# An antibody against a DUF7668 domain-containing protein

A phenylalanine closes the chain of this target, placing an aromatic ring at the very end of a DUF7668 domain-containing protein from Oscillospiraceae. Our binder is an antibody Fv. None of these designs has been made or tested, so all structures and outcomes are computed.

The target: MHGYQIRTLIEKMYLIQRLIVEQNWDELKKTCKIACEVEEILYEINQYPGKITCCENINDFFDTLVLGDFDGFNIYATIDFWYDNEQSDLSMECYAEFYGRLLKSITLNKVHVF

The starting design: VH: QVQLVQSGGGVVQPGRSLKLSCLASGYNIEYSSMNWVKQRPGRGLEWIGRIVGSDGEIHYNQDFKDRFTISRDKSKNTLYLQMNSLRPEDTAVYYCARSNSRGFIDWGQGTLVTVSS VL: DIQMTQSPSTLSASVGDRVTITCKASENIRFHLSWYQQKPGKAPKLLIYGASNLHTGVPSRFSGSGSGTDFTLTISSLQPDDFATYYCGQISSRPLTFGQGTKVEVK

A model of the two together, with the target as the first chain:
Amino acid sequence: MHGYQIRTLIEKMYLIQRLIVEQNWDELKKTCKIACEVEEILYEINQYPGKITCCENINDFFDTLVLGDFDGFNIYATIDFWYDNEQSDLSMECYAEFYGRLLKSITLNKVHVF
Amino acid sequence: QVQLVQSGGGVVQPGRSLKLSCLASGYNIEYSSMNWVKQRPGRGLEWIGRIVGSDGEIHYNQDFKDRFTISRDKSKNTLYLQMNSLRPEDTAVYYCARSNSRGFIDWGQGTLVTVSS
Amino acid sequence: DIQMTQSPSTLSASVGDRVTITCKASENIRFHLSWYQQKPGKAPKLLIYGASNLHTGVPSRFSGSGSGTDFTLTISSLQPDDFATYYCGQISSRPLTFGQGTKVEVK
Repeated sequence: MHGYQIRTLIEKMYLIQRLIVEQNWDELKKTCKIACEVEEILYEINQYPGKITCCENINDFFDTLVLGDFDGFNIYATIDFWYDNEQSDLSMECYAEFYGRLLKSITLNKVHVF
Repeated sequence: QVQLVQSGGGVVQPGRSLKLSCLASGYNIEYSSMNWVKQRPGRGLEWIGRIVGSDGEIHYNQDFKDRFTISRDKSKNTLYLQMNSLRPEDTAVYYCARSNSRGFIDWGQGTLVTVSS
Repeated sequence: DIQMTQSPSTLSASVGDRVTITCKASENIRFHLSWYQQKPGKAPKLLIYGASNLHTGVPSRFSGSGSGTDFTLTISSLQPDDFATYYCGQISSRPLTFGQGTKVEVK
């Protein structure tokens, strides 16, 4: 996977996570396809005792990234949620489709403890 | 830096009970999935179960659910495994392990349990 | 339950050899596969996560590949420190399961 594709993916996933943290569901629906129920996302993120926080440092965000196998077009990835500035066991999984440099689509599959 | 320090093992007779402890440091166990993993001598790894960070829900491998109970004490940052009605086949090293989407990222040193008459 | 099957069970190799270990899942686990190394008397340690991602501090001679059901761990040039038992493990669904292990031993 090329560096510019990884950068595009991370920036998009960071935006998606921020929108979930802010509970901006209208903008989330414009930003990605959603393959799970918003009520399920809300249930998962609200189970923690601390405050859900958006990681402002993209490098710390990147450190939680798990990239699946890239076939030249498609990739799965997961990234972790943060509470009280601490990385948690809660992740979001996305599925991304690329045509070259272009991120054609991204789907939020689930919010889950794997 | 996460460390998992285990205690509570030993030699016990069949039918007895034993409680294993796993003290976590460098991380709040309420934000982590905390697991128990069994390894019999000369055998592979077998997942017993976990307590999830998010809601404290406990998931068991069905092979262990009837005799083994997982719990935690958040004030002591400690994970426990209560093992009841012990059998010779429970003789193993027991690991606690922290997990997330990368798998089992941190492991305790292991605790030997020997069940022998 | 997802059964994980490793091949071979035992492998004799010399320093400098290319070592390949395979892991097969009984159903599609996408990329939710990790590789672990264990030495006698020690806890396992994580080598590879998400099928192909190298864990921090693991030497670059280790690599992972595959997706779906078929996965491979490769050691490009075996070193003395690499004689150990290797396990694959999946976190796609409960119960979490491991392969039976592959022992890499001195030829």

Numbering runs sequentially along each chain. Binder residues are marked heavy or light; all others belong to the target.

## The CDR1 loops and their neighbors

Heavy Val52 rests on Val113, while light Phe31 covers Val66 to Gly68 and Tyr76 to Thr78. What happens if we mutate heavy Val52 to Glu and light Phe31 to Tyr? The calculation favors the pair, which becomes the working design. The glutamate still meets Val113, and the tyrosine keeps much of the ring's packing while hydrogen-bonding to Thr78 and Glu93. Its hydroxyl plausibly helps, though neither mutation is tried alone.

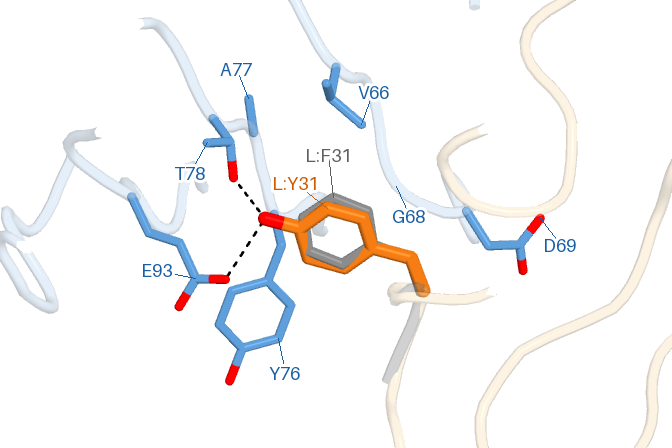
Light Phe31 to Tyr near Tyr76, Thr78 and Glu93, with the old side chain gray, the new one orange and target residues blue. Only one of the repeated predictions is pictured each time, with dashes for its possible hydrogen bonds; the description keeps to bonds found in a majority of the models.

Heavy Ser33 hydrogen-bonds to Asp89, and heavy Arg102 to the Asp63 backbone. How about heavy Ser33 to Ile with heavy Arg102 to Leu? This is strongly disfavored, and no reliable binding arrangement emerges. Neither new side chain can donate a hydrogen bond, a likely cost.

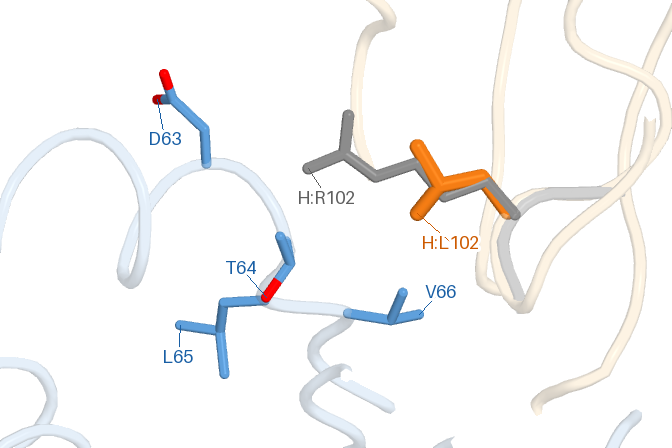
Heavy Arg102 to Leu, laid onto the earlier pose beside Asp63 to Val66.

Heavy Tyr31 lies against Tyr83, Glu86 and Ser88, bonding to Asp84 and, through its backbone, Asp89. What if we change heavy Tyr31 to Thr and light Tyr31 to Glu, the latter at the Thr78 and Glu93 contact? The calculation disfavors this sharply. Threonine keeps only Ser88 and the backbone bond, and glutamate only Gly68. Lost packing, plus an acid near Glu93, probably explains it.

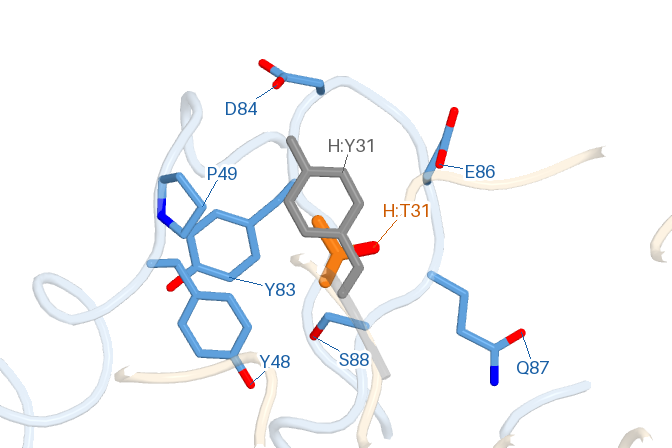
Heavy Tyr31 to Thr near Tyr83, Glu86 and Ser88.

Consider that heavy tyrosine again, and heavy Asp55, whose backbone bonds to Gln47. How do heavy Tyr31 to His and heavy Asp55 to Tyr fare? The calculation is indifferent, so the working design stays. Histidine preserves the packing and bonds to Glu86 instead of Asp84, while the new tyrosine leans on Gln47. The Asp84 bond seems dispensable.

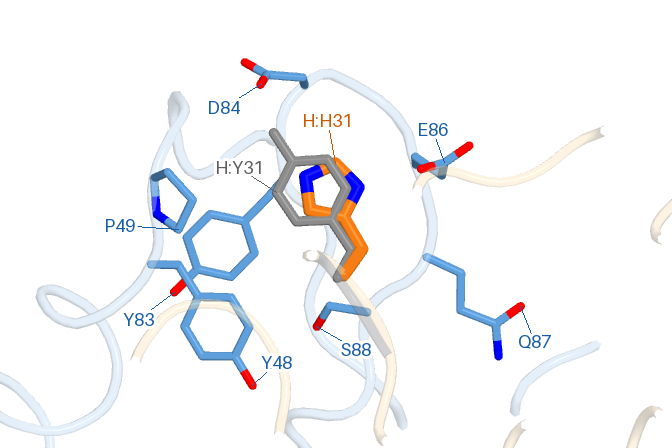
Heavy Tyr31 to His near Tyr83, Asp84 and Glu86.

Heavy Arg50 bonds to the backbone of Val113 and Phe114, and heavy Ser101 to Asp80. What comes of heavy Arg50 to Ala and heavy Ser101 to Tyr, with heavy Tyr31 to Arg beside Tyr83? The trio is heavily disfavored and cannot be placed with confidence. Losing the hold on the target's tail may matter, but the causes are inseparable.

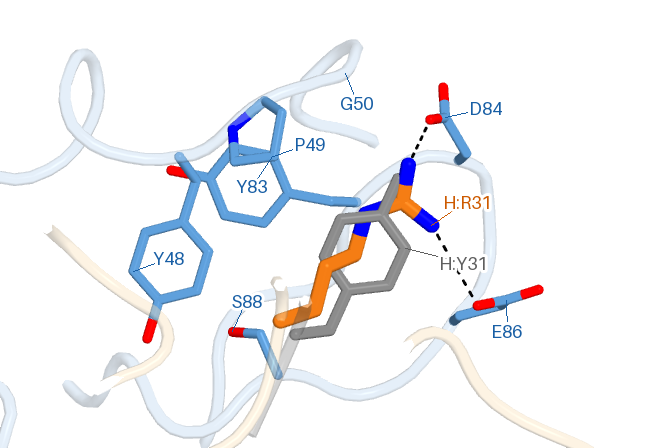
Heavy Tyr31 to Arg near Tyr83, Asp84 and Glu86.

## The CDR2 loops and the surrounding rim

Heavy Gly53 offers Asp89 a backbone hydrogen bond, as heavy Arg102 offers Asp63 its side chain. What do heavy Gly53 to Glu and heavy Arg102 to Met do? They are greatly disfavored. The antibody docks differently, with the glutamate paired to Lys110 and the methionine against Glu39 and Glu40. An acid beside Asp89 may make the original arrangement untenable.

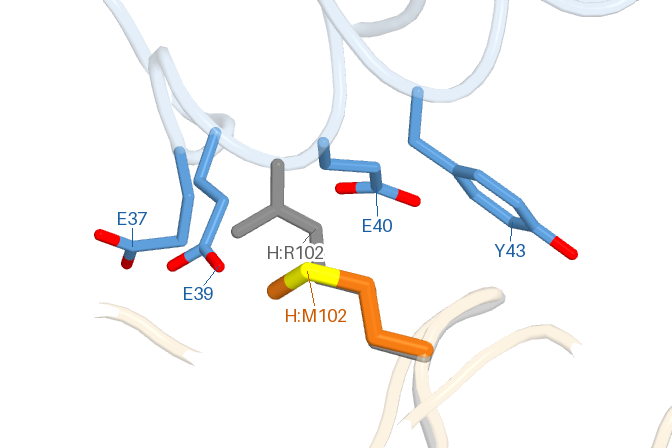
Heavy Arg102 to Met near Glu39 and Glu40, with the old binder laid onto the new pose.

Light Tyr49 sits against Val66, and heavy Tyr31 against Tyr83. Suppose we combine light Tyr49 to Trp with heavy Tyr31 to Arg? The calculation strongly disfavors this round and finds no dependable pose. Arginine here has now accompanied both such variants, casting suspicion on it despite the nearby acids, although tryptophan's bulk could contribute.

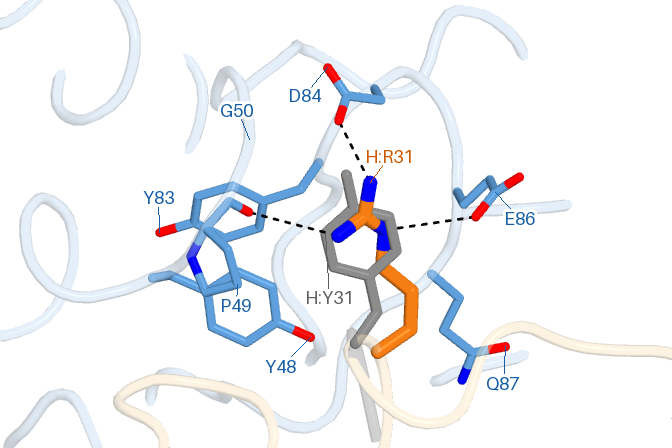
Heavy Tyr31 to Arg near Tyr83, Glu86 and Gln87.

Light Arg30 lies on Tyr76 and forms a salt bridge with Glu93, close to the like-charged Lys110; light Ile91 meets Phe114. What follows from light Arg30 to Tyr and light Ile91 to Val? Neither favored nor disfavored, the pair is set aside. The new residues only graze Tyr76 and Phe114, respectively. Relief from Lys110 may offset the lost salt bridge.

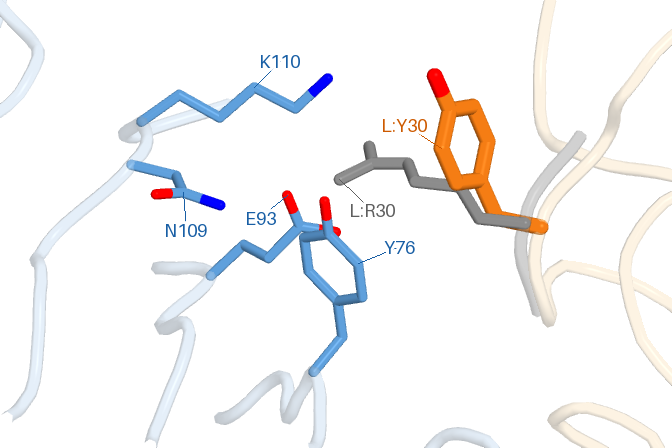
Light Arg30 to Tyr near Tyr76, Glu93 and Lys110.

Heavy Asp55 bonds to the Gln47 backbone, and light Gly50 brushes Val66 and Leu67. What about heavy Asp55 to Val with light Gly50 to Asp? This is markedly disfavored, with no trustworthy pose. Since tyrosine was tolerated at heavy position 55, a charge pressed against those hydrophobic residues is the likelier problem.

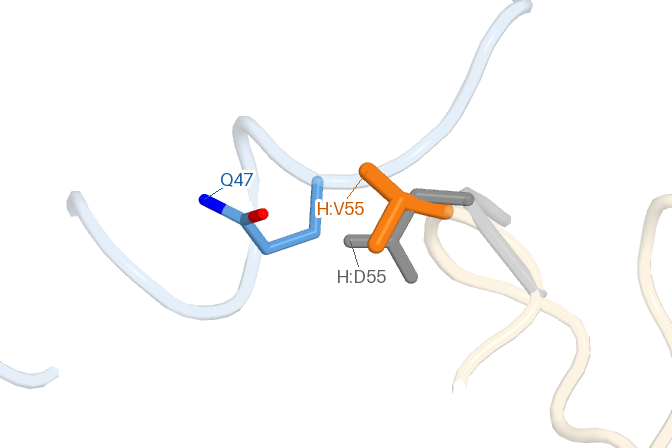
Heavy Asp55 to Val beside Gln47.

Heavy Ser101 bonds to Asp80, and light Arg30 pairs with Glu93. How does the interface take heavy Ser101 to Arg and light Arg30 to Phe? The calculation disfavors them by a wide margin. Yet the new arginine pairs with Asp80 and reaches Thr64, Val66 and Phe114, while the phenylalanine retains Tyr76. Light Ile91 loses Phe114, hinting at crowding, but the contacts explain the drop poorly.

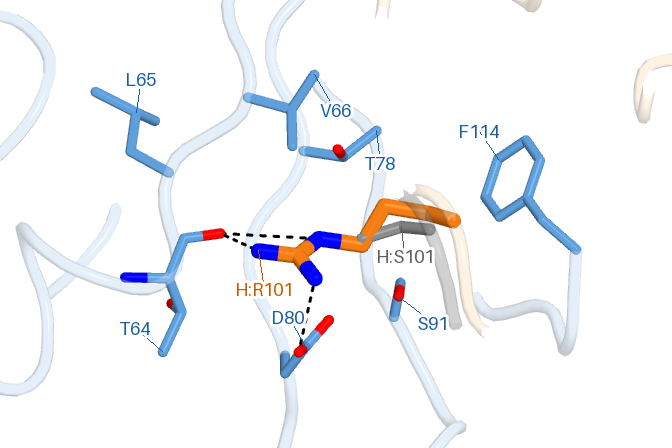
Heavy Ser101 to Arg among Thr64, Val66, Asp80 and Phe114.

Light Arg30 and light Tyr31 both engage Glu93, whereas light Ser92 has no steady partner. Where do light Arg30 to Ile, light Tyr31 to Phe and light Ser92 to Ala take us? The calculation sees little difference, and we keep the working design. Isoleucine holds Tyr76, phenylalanine regains Leu67 and Ala77, and alanine skims His112. New light-chain bonds to Asp69 may balance losses at Glu93 and Gln47.

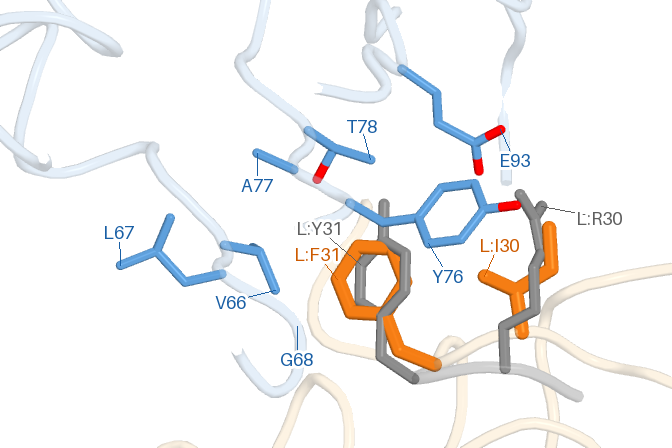
Light Tyr31 to Phe and light Arg30 to Ile near Val66, Tyr76 and Glu93.

## The Asp89 loop and the patch around Val66

Heavy Ser32 just brushes Asp89, and light Asn53 bonds to the Leu67 backbone. What if we make heavy Ser32 to Leu and light Asn53 to Leu? The result is severely disfavored. The heavy leucine reaches Ser88 and the light one Val66 and Leu67, but this packing apparently fails to replace polar contact with the loops.

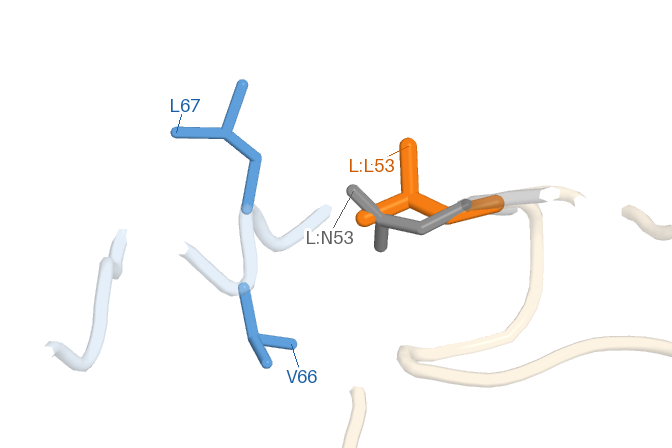
Light Asn53 to Leu beside Val66 and Leu67.

Take heavy Ser32 near Asp89 again, and heavy Glu52 on Val113. What do heavy Ser32 to His and heavy Glu52 to Leu bring? Favored by the calculation, they give us a new working design. Histidine rests on Ser88 and bonds to the Gln87 backbone, leucine keeps Val113, and heavy Arg102 shifts to pair with Asp80. A ring that both packs and bonds may suit this loop, as leucine should suit valine.

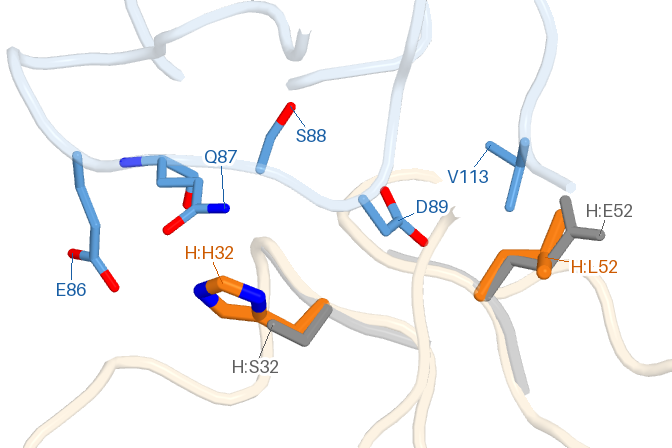
Heavy Ser32 to His and heavy Glu52 to Leu near Gln87, Ser88 and Val113.

Heavy His32 now holds Gln87 and Ser88, while light Tyr31 bonds to Glu93. What happens on reverting heavy His32 to Ser and light Tyr31 to Phe? The calculation disfavors it. Serine scarcely reaches Asp89, and phenylalanine packs broadly but cannot bond to Glu93. At least one of the replaced rings evidently contributes.

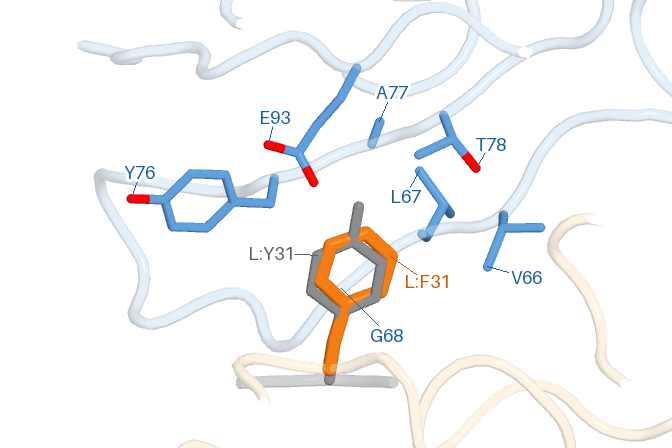
Light Tyr31 to Phe near Tyr76, Thr78 and Glu93.

Heavy Arg102 spans Thr64, Val66 and Asp80, and light Arg30 meets Tyr76 and Glu93. How do heavy Arg102 to Asn and light Arg30 to Trp compare? They are disfavored. Asparagine hardly reaches Val66, and tryptophan only grazes Tyr76. Because light position 30 has tolerated losing its charge, the heavy mutation is the stronger suspect.

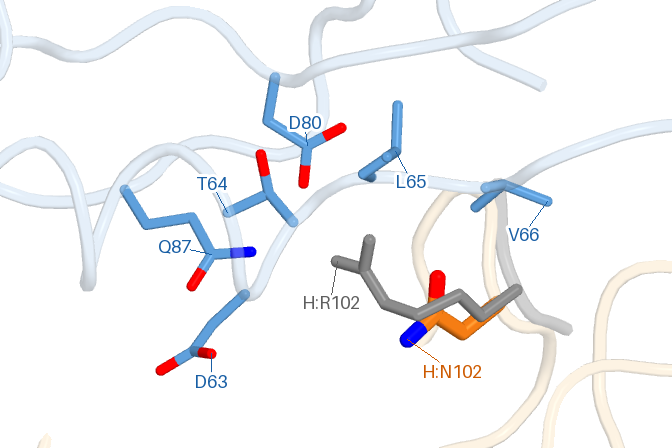
Heavy Arg102 to Asn near Thr64, Val66 and Asp80.

Heavy Ser33 bonds to Asp89, and light Tyr31 spans Val66 to Glu93. What of heavy Ser33 to Thr with light Tyr31 to Trp? The calculation has no real preference, so nothing is carried forward. Threonine preserves the Asp89 bonds, and tryptophan covers Gly68, Tyr76 and Glu93. Keeping a hydroxyl and an aromatic ring seems sufficient.

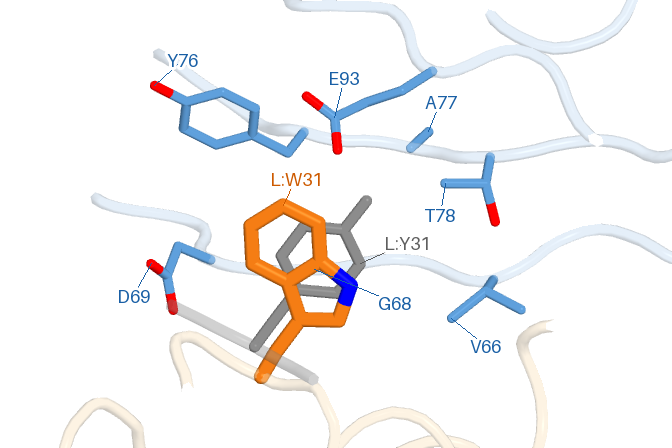
Light Tyr31 to Trp near Gly68, Tyr76 and Glu93.

Heavy Glu30 touches Pro49, heavy Ser54 touches Gln47 and Tyr48, and light Tyr49 touches Val66. What results from heavy Glu30 to Gly, heavy Ser54 to Leu and light Tyr49 to Val? This set is disfavored by the calculation. Leucine adds Val113 and valine retains Val66, but glycine lets go of Pro49. That loss, or extra loop flexibility, may outweigh the gain.

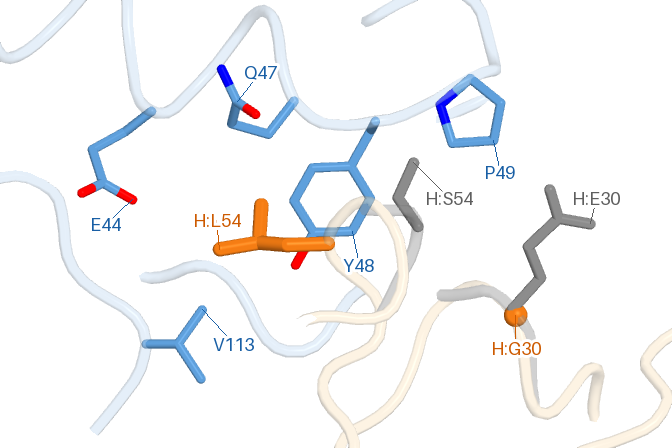
Heavy Ser54 to Leu and heavy Glu30 to Gly near Gln47, Tyr48, Pro49 and Val113.

Heavy Tyr31 lies on Tyr83 and bonds to Asp84, heavy Ser99 skirts Asp89, and heavy Arg102 pairs with Asp80. What about heavy Tyr31 to Leu, heavy Ser99 to Ile and heavy Arg102 to Lys? The calculation favors them, and all are kept. Leucine retains Tyr83, Glu86, Ser88 and the Asp89 backbone bond, isoleucine brushes Asp89 and Phe114, and lysine bonds to the Asp63 backbone. Heavy His32 loses its Gln87 bond but settles against Asp89, as does heavy Asn100. Closer packing there may explain the shared gain.

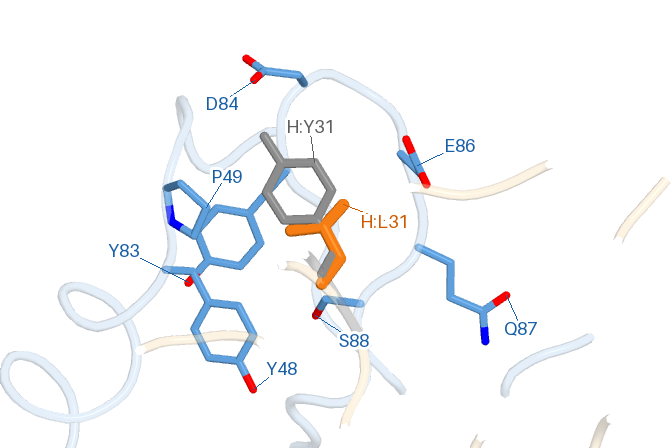
Heavy Tyr31 to Leu near Tyr83, Glu86 and Ser88.

## The whole interface

That working design is the best overall, strongly favored over the start and with a confidently predicted interface. It carries heavy Leu31, His32, Leu52, Ile99 and Lys102, together with light Tyr31.

Its sequence: VH: QVQLVQSGGGVVQPGRSLKLSCLASGYNIELHSMNWVKQRPGRGLEWIGRILGSDGEIHYNQDFKDRFTISRDKSKNTLYLQMNSLRPEDTAVYYCARINSKGFIDWGQGTLVTVSS VL: DIQMTQSPSTLSASVGDRVTITCKASENIRYHLSWYQQKPGKAPKLLIYGASNLHTGVPSRFSGSGSGTDFTLTISSLQPDDFATYYCGQISSRPLTFGQGTKVEVK

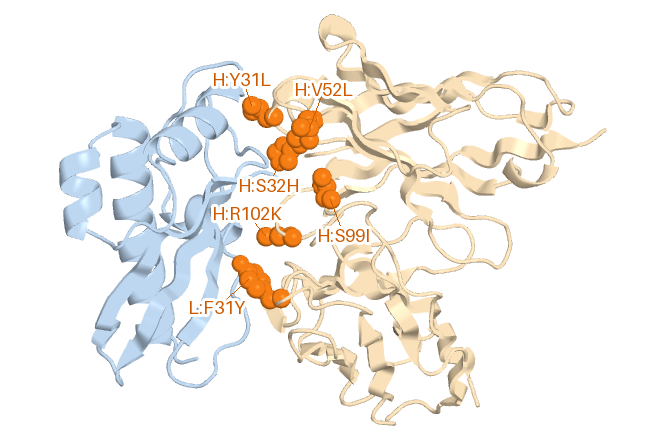
The final complex, with the target pale blue, the binder pale orange and side chains that differ from the start as orange spheres.

So what does this target want? Along the loop from Tyr83 to Asp89, the predictions favor a sizable neutral side chain at heavy 31, histidine at heavy 32 and a small hydroxyl at heavy 33. Near Asp63 and Asp80, they favor serine at heavy 101 and a long positive side chain at heavy 102. The light chain should supply an aromatic ring at position 31, with tyrosine able to bond to Glu93, and keep light Asn53 on the Leu67 backbone. Heavy Arg50, light His32 and light Ile91 hold the terminal Phe114, while light position 30 is comparatively forgiving.

The predictions argue against acids at heavy 53, light 31 or light 50, arginine at heavy 31, bulk at heavy 101, and replacing the hydrogen-bonding side chains at heavy 33, heavy 102 or light 53 with hydrophobic ones. Every round changes more than one residue, so each of these preferences remains an inference.